# Designing a minibinder against a DUF3168 protein

The target is a DUF3168 domain-containing protein from Nitrosomonadaceae.

Target sequence: MSALSTRMNAIQAALAAMVPARIVTRSLKDFASRPLSELKEGIYTVLSASEGGYSHYLGGMTRDGEHRVLVVGQIAVAETSEPSATEDAEGLMIDEIKAFTRALPPELGSLTLTDWRQSQQLDHPYGWVTFDMTLREG

Starting binder sequence: SSEEDFEFAADILSDLLSGVDDDTAEYYENIFEKSFEDSGNSMSLLDLMSLVFSLVAKAAKEKRRQ

Here is the predicted structure of the unmutated complex.
């Protein structure tokens, strides 16, 4: 198993332990491919995007850089609810991810949430949040 | 680069739309490409991924209504 896969599995496991009511996966799927019951509980997908910003000593020795990790939150609210219910549900997911960045097991490094975007109530009854994160090895 | 980020997001969009008919998939993929072009090829990865999920959510709503 690659070092990348080991790291991504460890991130997935850490998030799952912190949010046991959610589904946490590494396999991204569209809303229609998920059972509605799982969407109502909320789904996080953890994705690797890139790594960069490597440090070097004189002589070109490469060190681990900043690993860009995306987390996608997908959720569904009741069809009879107001569009603001998606924003409220997304807000809970945002709170959970902020807490996760502060509680990451130290052997995985330090995790920074750099930015996020949400559905802006445009896709009711579906909510979604895309989280942009950077992991640095400690 | 923005070109690499576009390719990353475009591949994800195509995969997520694989369960819909070709005409619907083409419709949303064209909106995605047009939006990137209209930005002057300058959308961040997070902007691109957000657009992906906006389009996928719309496609999913259409599919579930059928």
């Amino acid at each position: 198993m690659s070092a990348l896969s080991t790291r991504m599995n460890a991130i997935q496991a850490a998030l799952a332990a912190m949010v046991p009511a959610r589904i946490v996966t590494r396999s991204l799927k569209d809303f229609a491919s998920r059972p509605l019951s799982e969407l109502k509980e909320g789904i996080y997908t953890v994705l690797s995007a890139s790594e960069g910003g490597y440090s070097h000593y004189l002589g070109g020795m490469t060190r681990d850089g900043e690993h860009r990790v995306l987390v996608v939150g997908q959720i569904a609210v009741a069809e009879t609810s107001e569009p603001s219910a998606t924003e409220d549900a997304e807000g809970l997911m945002i709170d959970e991810i902020k807490a996760f960045t502060r509680a990451l097991p130290p052997e995985l490094g330090s995790l920074t949430l750099t930015d996020w975007r949400q559905s802006q109530q445009l896709d009711h009854p579906y909510g979604w949040v895309t989280f942009d994160m950077t992991l640095r090895e400690g | 680069s923005s070109e690499e980020d576009f390719e990353f997001a475009a591949d994800i969009l195509s995969d997520l739309l694989s369960g819909v008919d070709d005409d619907t998939a083409e419709y949303y993929e064209n909106i995605f490409e047009k939006s990137f072009e209209d930005s002057g090829n300058s959308m961040s990865l997070l902007d691109l991924m957000s657009l992906v999920f906006s389009l996928v959510a719309k496609a999913a709503k259409e599919k579930r209504r059928q």

Every structure and outcome here comes from computational prediction, and no binding has been measured.

## Helix 3 and the target's aromatic residues

Trial 1 applies L16Q and A57M to the starting design, our first template (the best design so far). Binder Leu16, in helix 1, rests on the target's Leu28–Asp30 loop, and Ala57, in helix 3, on target Phe31 and Asp123. Set against the template, the variant is a much weaker predicted binder. Gln16 hydrogen-bonds to the Leu28 backbone, and Met57 shifts to Tyr126. Lost nonpolar cover or crowding could be responsible.

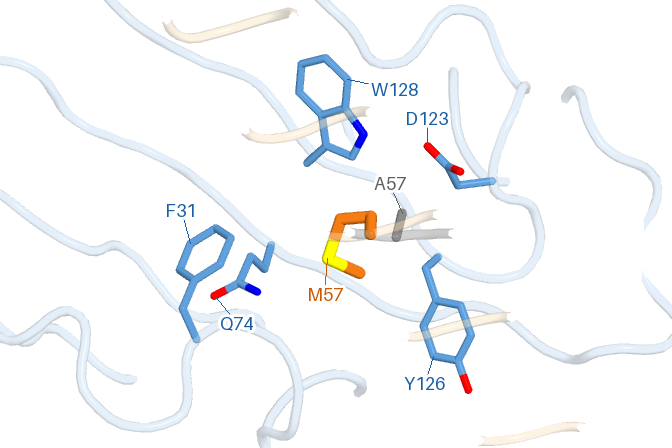
A57M beside target Phe31, Asp123 and Tyr126, with the old side chain gray, the new one orange and target residues blue. In every panel, a dashed line is a polar contact in that particular model; the text counts only contacts that most of the models share.

Trial 2 combines A60V and K61Y. Binder Ala60 sits against target Phe31, Ala32 and Tyr126, while Lys61 touches Tyr126 and hydrogen-bonds to the His124 backbone. Predicted binding goes down sharply. The model cannot place this binder reliably, so extra bulk is only a possible explanation.

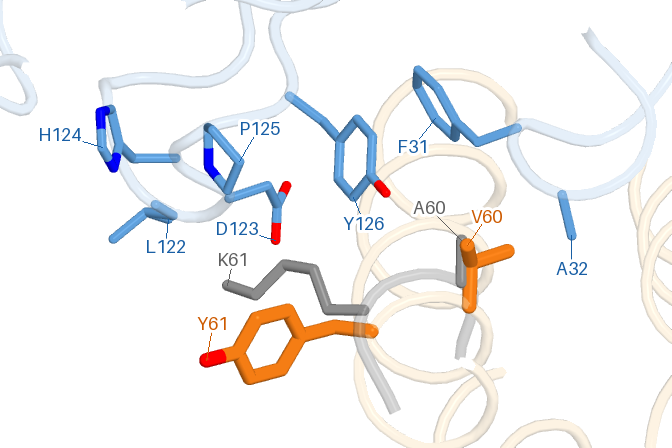
A60V and K61Y near target Phe31, His124 and Tyr126.

Trial 3 is S50A. Binder Ser50 lies against target Arg117 and Trp128 and hydrogen-bonds to Thr130. Against the template, the variant wins on predicted affinity and is carried forward. Ala50 keeps the packing without the hydrogen bond. Alanine favors helices and has no hydroxyl to strip of water, which may outweigh the lost bond.

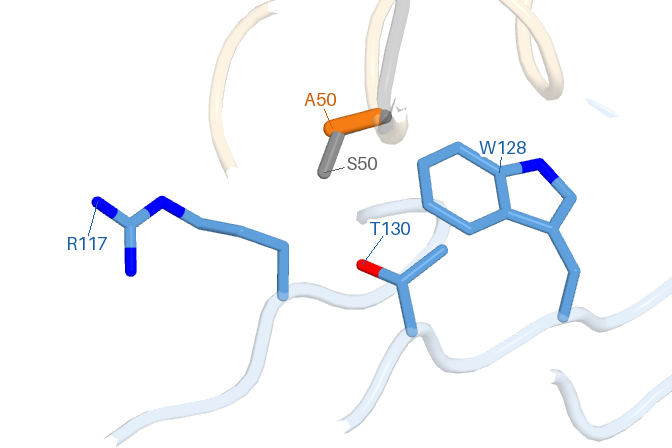
S50A beside target Arg117, Trp128 and Thr130.

Trial 4 pairs F8N with K61R. Binder Phe8, in helix 1, covers target Ala49 and Leu70; Lys61 meets Asp123, His124 and Tyr126. In the model, the pair seems to hurt binding badly. Arg61 keeps those partners and adds a hydrogen bond to the Leu122 backbone, but Asn8 has no lasting contact. Uncovering the nonpolar patch is the likelier cause.

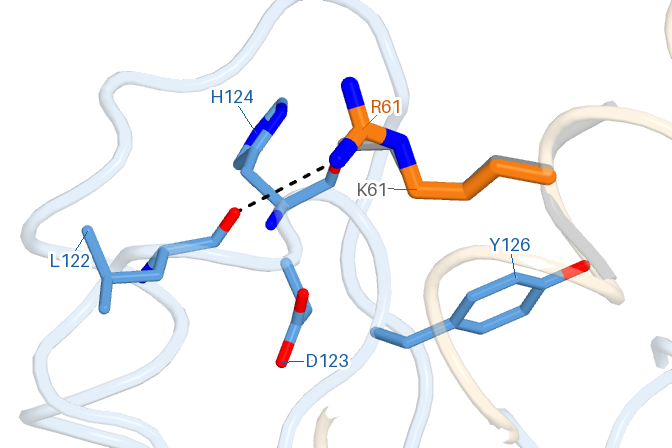
K61R among target Leu122, Asp123, His124 and Tyr126.

Trial 5 is R64Y. Binder Arg64, late in helix 3, hydrogen-bonds to target Tyr126 and the backbones of Phe31 and Arg34. The computed outcome is a binder likely looser than the template. Tyr64 only touches Ala32 and bonds to its backbone. A rigid ring probably cannot replace arginine's reach and spread of hydrogen-bond donors.

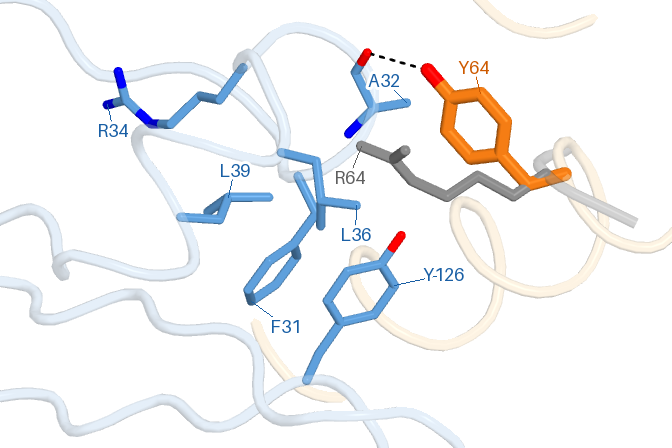
R64Y near target Phe31, Ala32, Arg34 and Tyr126.

## The target's strands

Trial 6 is L45Q. Binder Leu45, early in helix 3, leans on target Arg68 and Leu70. The variant is a far weaker predicted binder than the template. Gln45 hydrogen-bonds to Arg68 but gives up the packing, suggesting that nonpolar surface is worth more here than a polar partner.

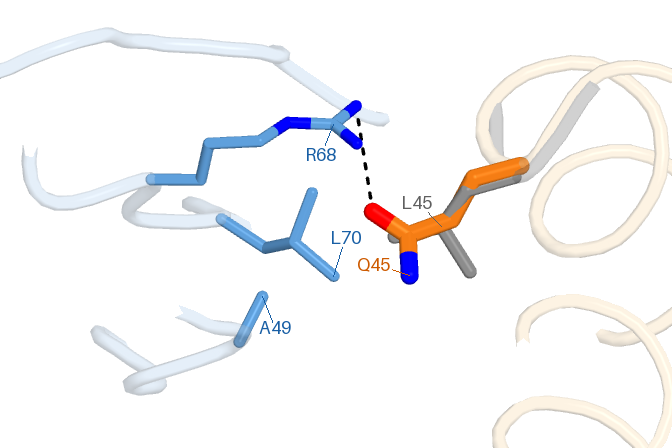
L45Q beside target Arg68 and Leu70.

Trial 7 combines A50N and A57I. Binder Ala50 touches target Arg117 and Trp128, and Ala57 touches Phe31 and Asp123. Predicted binding goes down. Asn50 hydrogen-bonds to Trp128 and the Gln118 backbone, and Ile57 extends to Tyr126 and Trp128, while the salt bridge from binder Lys58 to Asp123 disappears. The larger side chains may disturb how the helix sits.

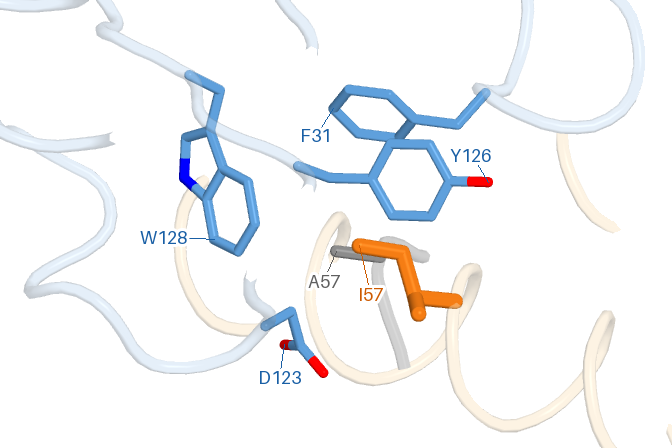
A57I among target Phe31, Asp123, Tyr126 and Trp128.

Trial 8 is A50E alone, changing the same binder alanine beside target Arg117 and Trp128. Against the template, it loses on predicted affinity. Glu50 keeps the packing and gains a salt bridge to Arg117 and a hydrogen bond to Gln120, but binder Val56 leaves target Phe31. Burying a larger, charged group probably costs more than these bonds repay.

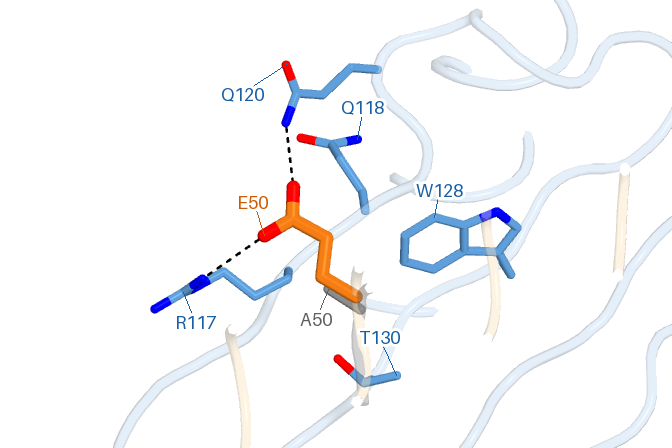
A50E near target Arg117, Gln120 and Trp128.

Trial 9 is M49H, at a binder helix 3 methionine that rests on target Leu70. The edit seems to hurt modelled binding severely. His49 still touches Leu70, but binder Phe8 and Leu45 no longer do, and Phe8 also leaves target Ala49. A stiff, polar ring apparently disrupts a cluster that flexible methionine fits.

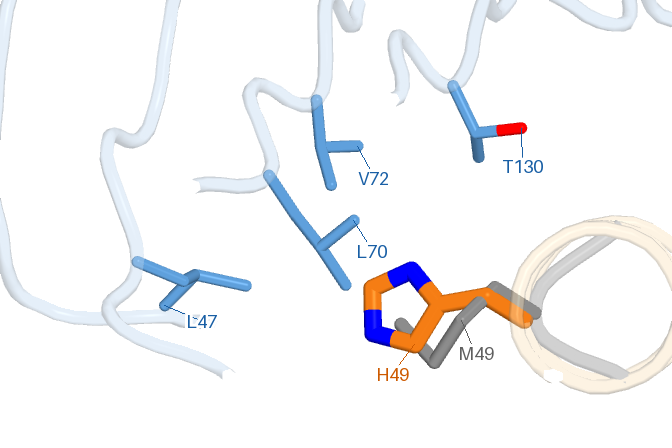
M49H beside target Leu47, Leu70 and Val72.

## Loops and the edges of the interface

Trial 10 pairs L16E with R64Q. Binder Leu16 covers target Leu28–Asp30, and Arg64 bonds to Phe31, Arg34 and Tyr126. The prediction is a binder likely much looser than the template. Glu16 trades its packing for hydrogen bonds to the Phe31 backbone, and Gln64 retains only the Tyr126 bond. Either loss could matter, as could placing an acid near Asp30.

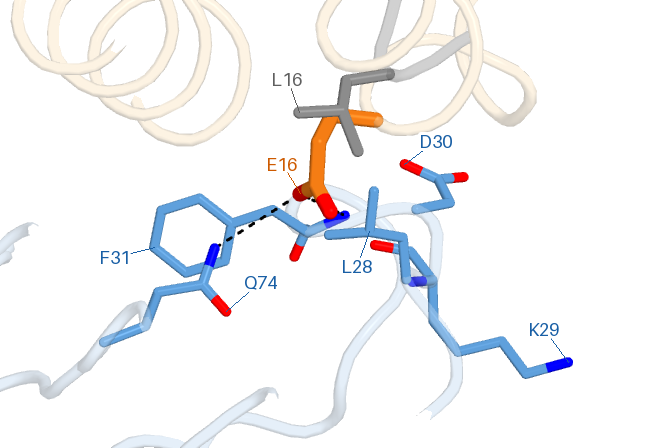
L16E beside target Leu28, Lys29, Asp30 and Phe31.

Trial 11 combines I12L with R64Q. Binder Ile12, in helix 1, only grazes target Leu28, while Arg64 holds the hydrogen bonds just described. Set against the template, this is a much weaker predicted binder. Leu12 settles on Leu28, and Gln64 bonds to Glu79 and Tyr126 but not to the target backbone. Suspicion falls on R64Q, shared with trial 10, although it is never tested alone.

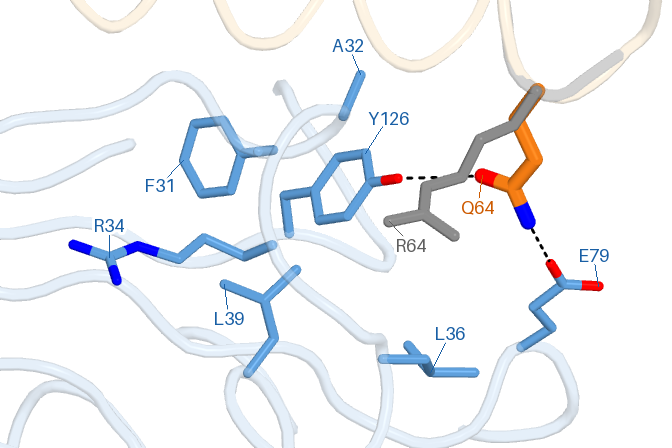
R64Q near target Phe31, Arg34, Glu79 and Tyr126.

Trial 12 makes F6Y in binder helix 1 and N41G in a binder loop. Neither original residue has a consistent target contact. Predicted binding goes up, and both edits join the template. The new residues also stay off the target, so contacts do not explain the gain. Glycine may ease a turn, or tyrosine may suit an exposed position.

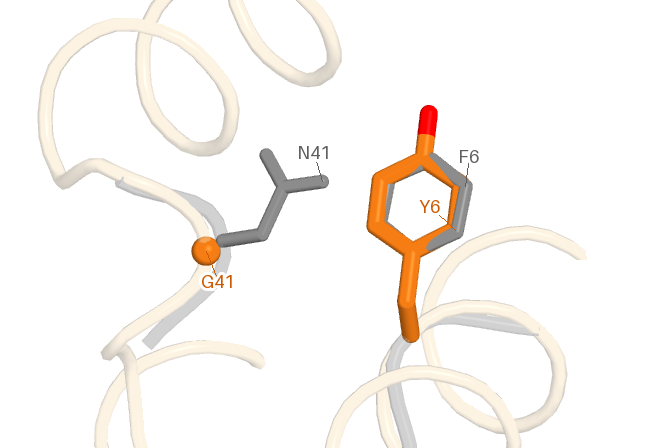
F6Y and N41G, with no target residue near enough to draw.

## The strand patch around target Arg117

Trial 13 pairs F8D with L46V. Binder Phe8 covers target Ala49 and Leu70, and Leu46, in helix 3, lies across Asp115, Trp116, Arg117, Thr130 and Asp132. Against the template, the variant loses heavily on predicted affinity. Val46 keeps the same partners, whereas Asp8 falls out of contact. The echo of trial 4 points to losing Phe8, though valine may contribute.

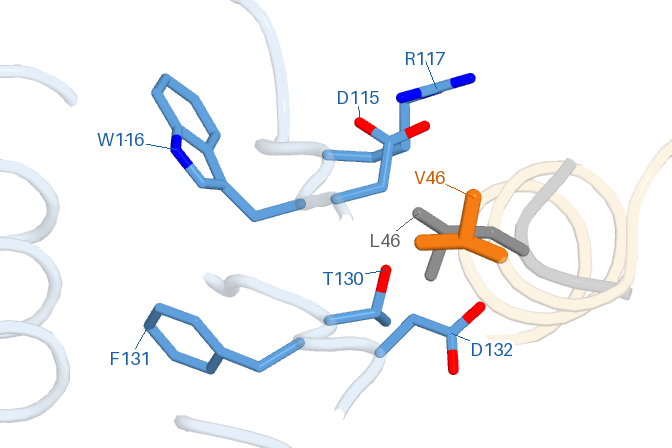
L46V over target Asp115, Arg117, Thr130 and Asp132.

Trial 14 combines L16G and L46R, replacing the binder leucines on the target's Leu28–Asp30 loop and Arg117 patch. The pair seems very harmful to modelled binding. Gly16 hardly reaches Asp30. Arg46 forms a salt bridge with Asp115 and bonds to the Trp116 backbone, but leaves Thr130 and Asp132 and approaches the positive Arg117. Lost packing and charge repulsion are both plausible causes.

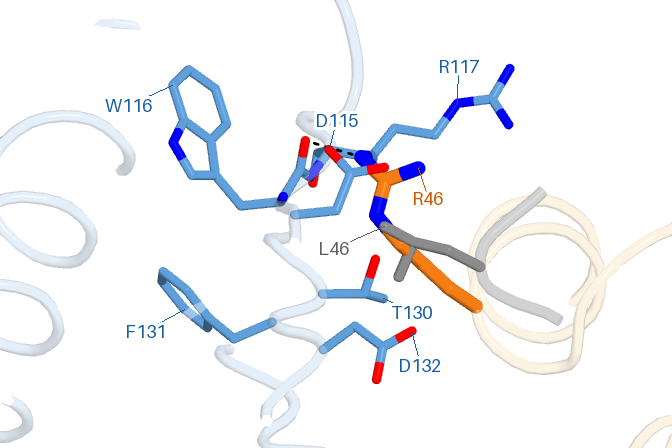
L46R near target Asp115, Trp116 and Arg117.

Trial 15 makes L46F and A57S. Binder Leu46 occupies that same patch, and Ala57 meets target Phe31 and Asp123. The computed result is a binder likely far looser than the template. No dependable bound arrangement emerges, leaving open whether the bulky ring or the new hydroxyl is at fault.

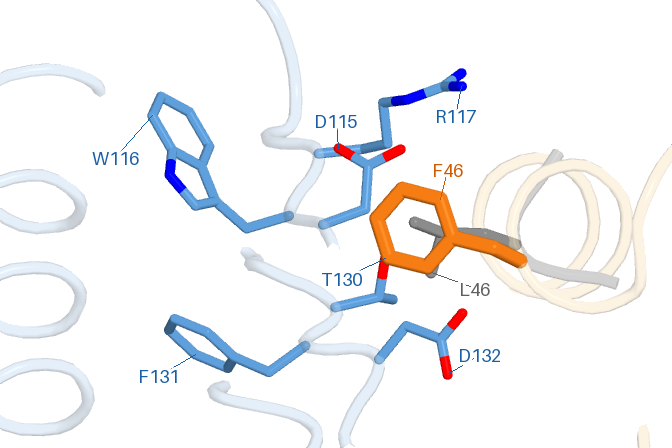
L46F by target Trp116, Arg117 and Thr130.

## The Leu28–Phe31 loop and nearby strands

Trial 16 pairs V20Y with F53M. Binder Val20, in a loop, has no regular target contact; Phe53, midway along helix 3, touches target Leu28, Val72, Trp128 and Thr130. Set against the template, the variant is a stronger predicted binder, and both edits are kept. Tyr20 lies against Asp30 and hydrogen-bonds to it. Met53 keeps Val72 and Trp128 and exchanges its other partners for Phe31 and Gln74. The added loop contact, methionine's adaptable shape, or both may help.

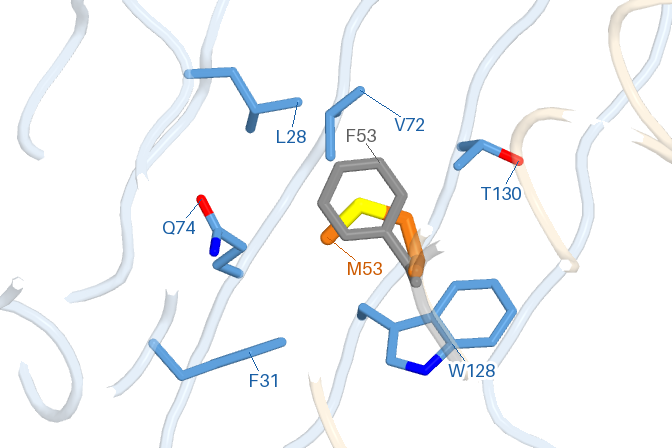
F53M among target Phe31, Val72, Gln74 and Trp128.

Trial 17 combines L16W and L45F. Binder Leu16 now touches target Leu28 and Lys29, and Leu45 touches Arg68 and Leu70. Predicted binding drops steeply. Trp16 adds Asp30 and Phe45 adds Ala49, but binder Tyr20 loses its packing on Asp30, and Phe8 leaves Ala49 and Leu70. The large rings seem to displace their neighbors.

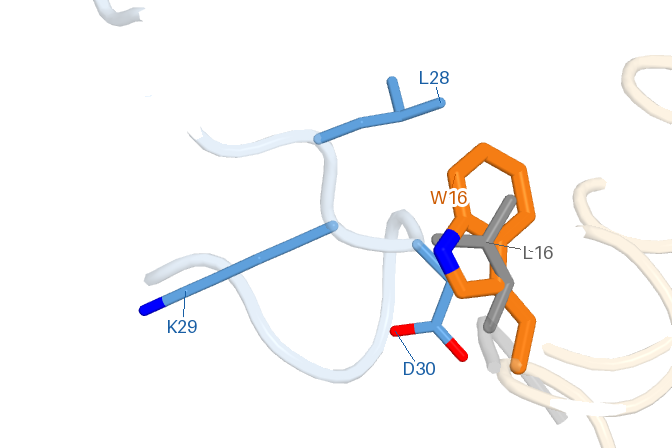
L16W beside target Leu28, Lys29 and Asp30.

Trial 18 makes L16M and V56W. Binder Leu16 rests on target Leu28 and Lys29, and Val56, in helix 3, on Asp30. Against the template, the variant loses on predicted affinity. Met16 keeps only Leu28. Trp56 spreads across Leu28–Phe31 and hydrogen-bonds to Asp30, while binder Ala60 leaves Tyr126. The indole may prop the helix away from the target.

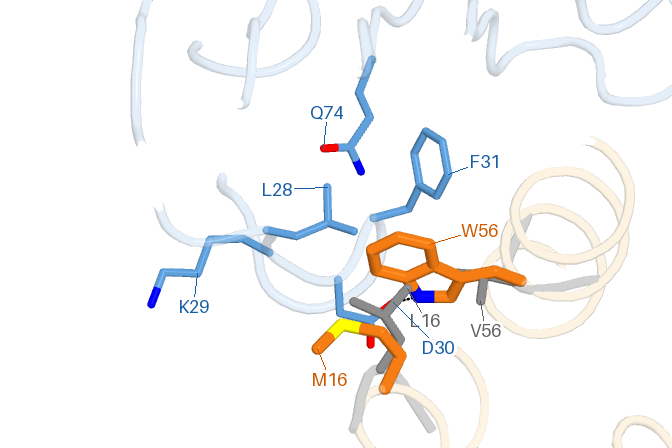
V56W and L16M along target Leu28, Lys29, Asp30 and Phe31.

Trial 19 is L46I, at the binder leucine spanning target Asp115–Arg117, Thr130 and Asp132. The edit seems not to matter for predicted binding, and the template keeps leucine. Ile46 gives up Asp115 and Trp116 but gains Phe131. An aliphatic side chain of equal size apparently serves about as well.

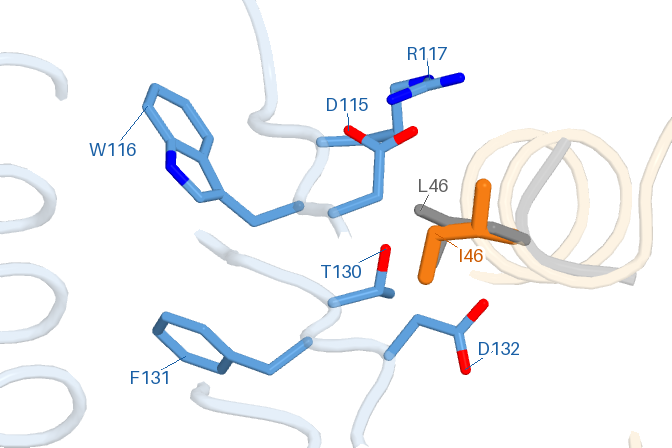
L46I over target Arg117, Thr130, Phe131 and Asp132.

## What the target asks of a binder

The best design comes from trial 16 and carries F6Y, V20Y, N41G, S50A and F53M. It is predicted to bind far better than the start, with a confidently modelled interface.

Final binder sequence: SSEEDYEFAADILSDLLSGYDDDTAEYYENIFEKSFEDSGGSMSLLDLMALVMSLVAKAAKEKRRQ

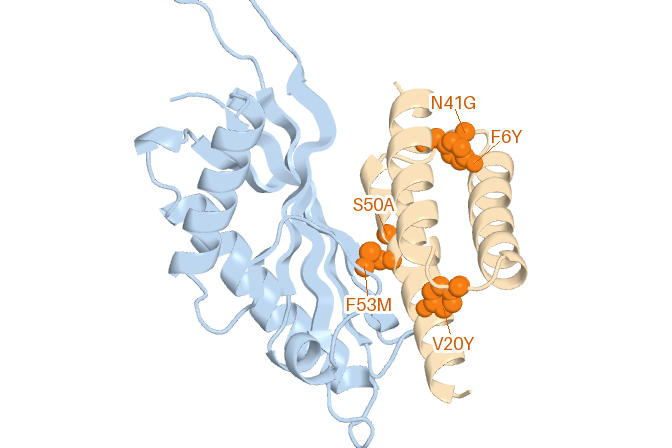
The final complex, target pale blue and binder pale orange, with side chains changed from the start as orange spheres.

The predictions favor a closely fitted, mostly nonpolar face. Binder Phe8, Leu45 and Met49 supply hydrophobic cover around target Leu70. Position 46 takes leucine or isoleucine, and position 50 does best with alanine beside target Trp128. Binder Ala57 and Ala60 appear suited to the space by target Phe31, and Leu16 and Val56 to the adjoining loop, though these are only changed in pairs. Met53 and Tyr20 are favored together, as are Tyr6 and Gly41 away from the interface.

Charged side chains fit around this face. Binder Asp47 pairs with target Arg117, Lys61 bonds to the His124 backbone, and Arg64, in the final model, forms a salt bridge with Glu79 and lies against Pro125.

The predictions argue against polar replacements in the Leu70 cluster, enlarging the alanines, crowding neighbors with big rings, and giving up Arg64. A new hydrogen bond or salt bridge often accompanies weaker predicted binding here, so weigh it against the packing it disturbs.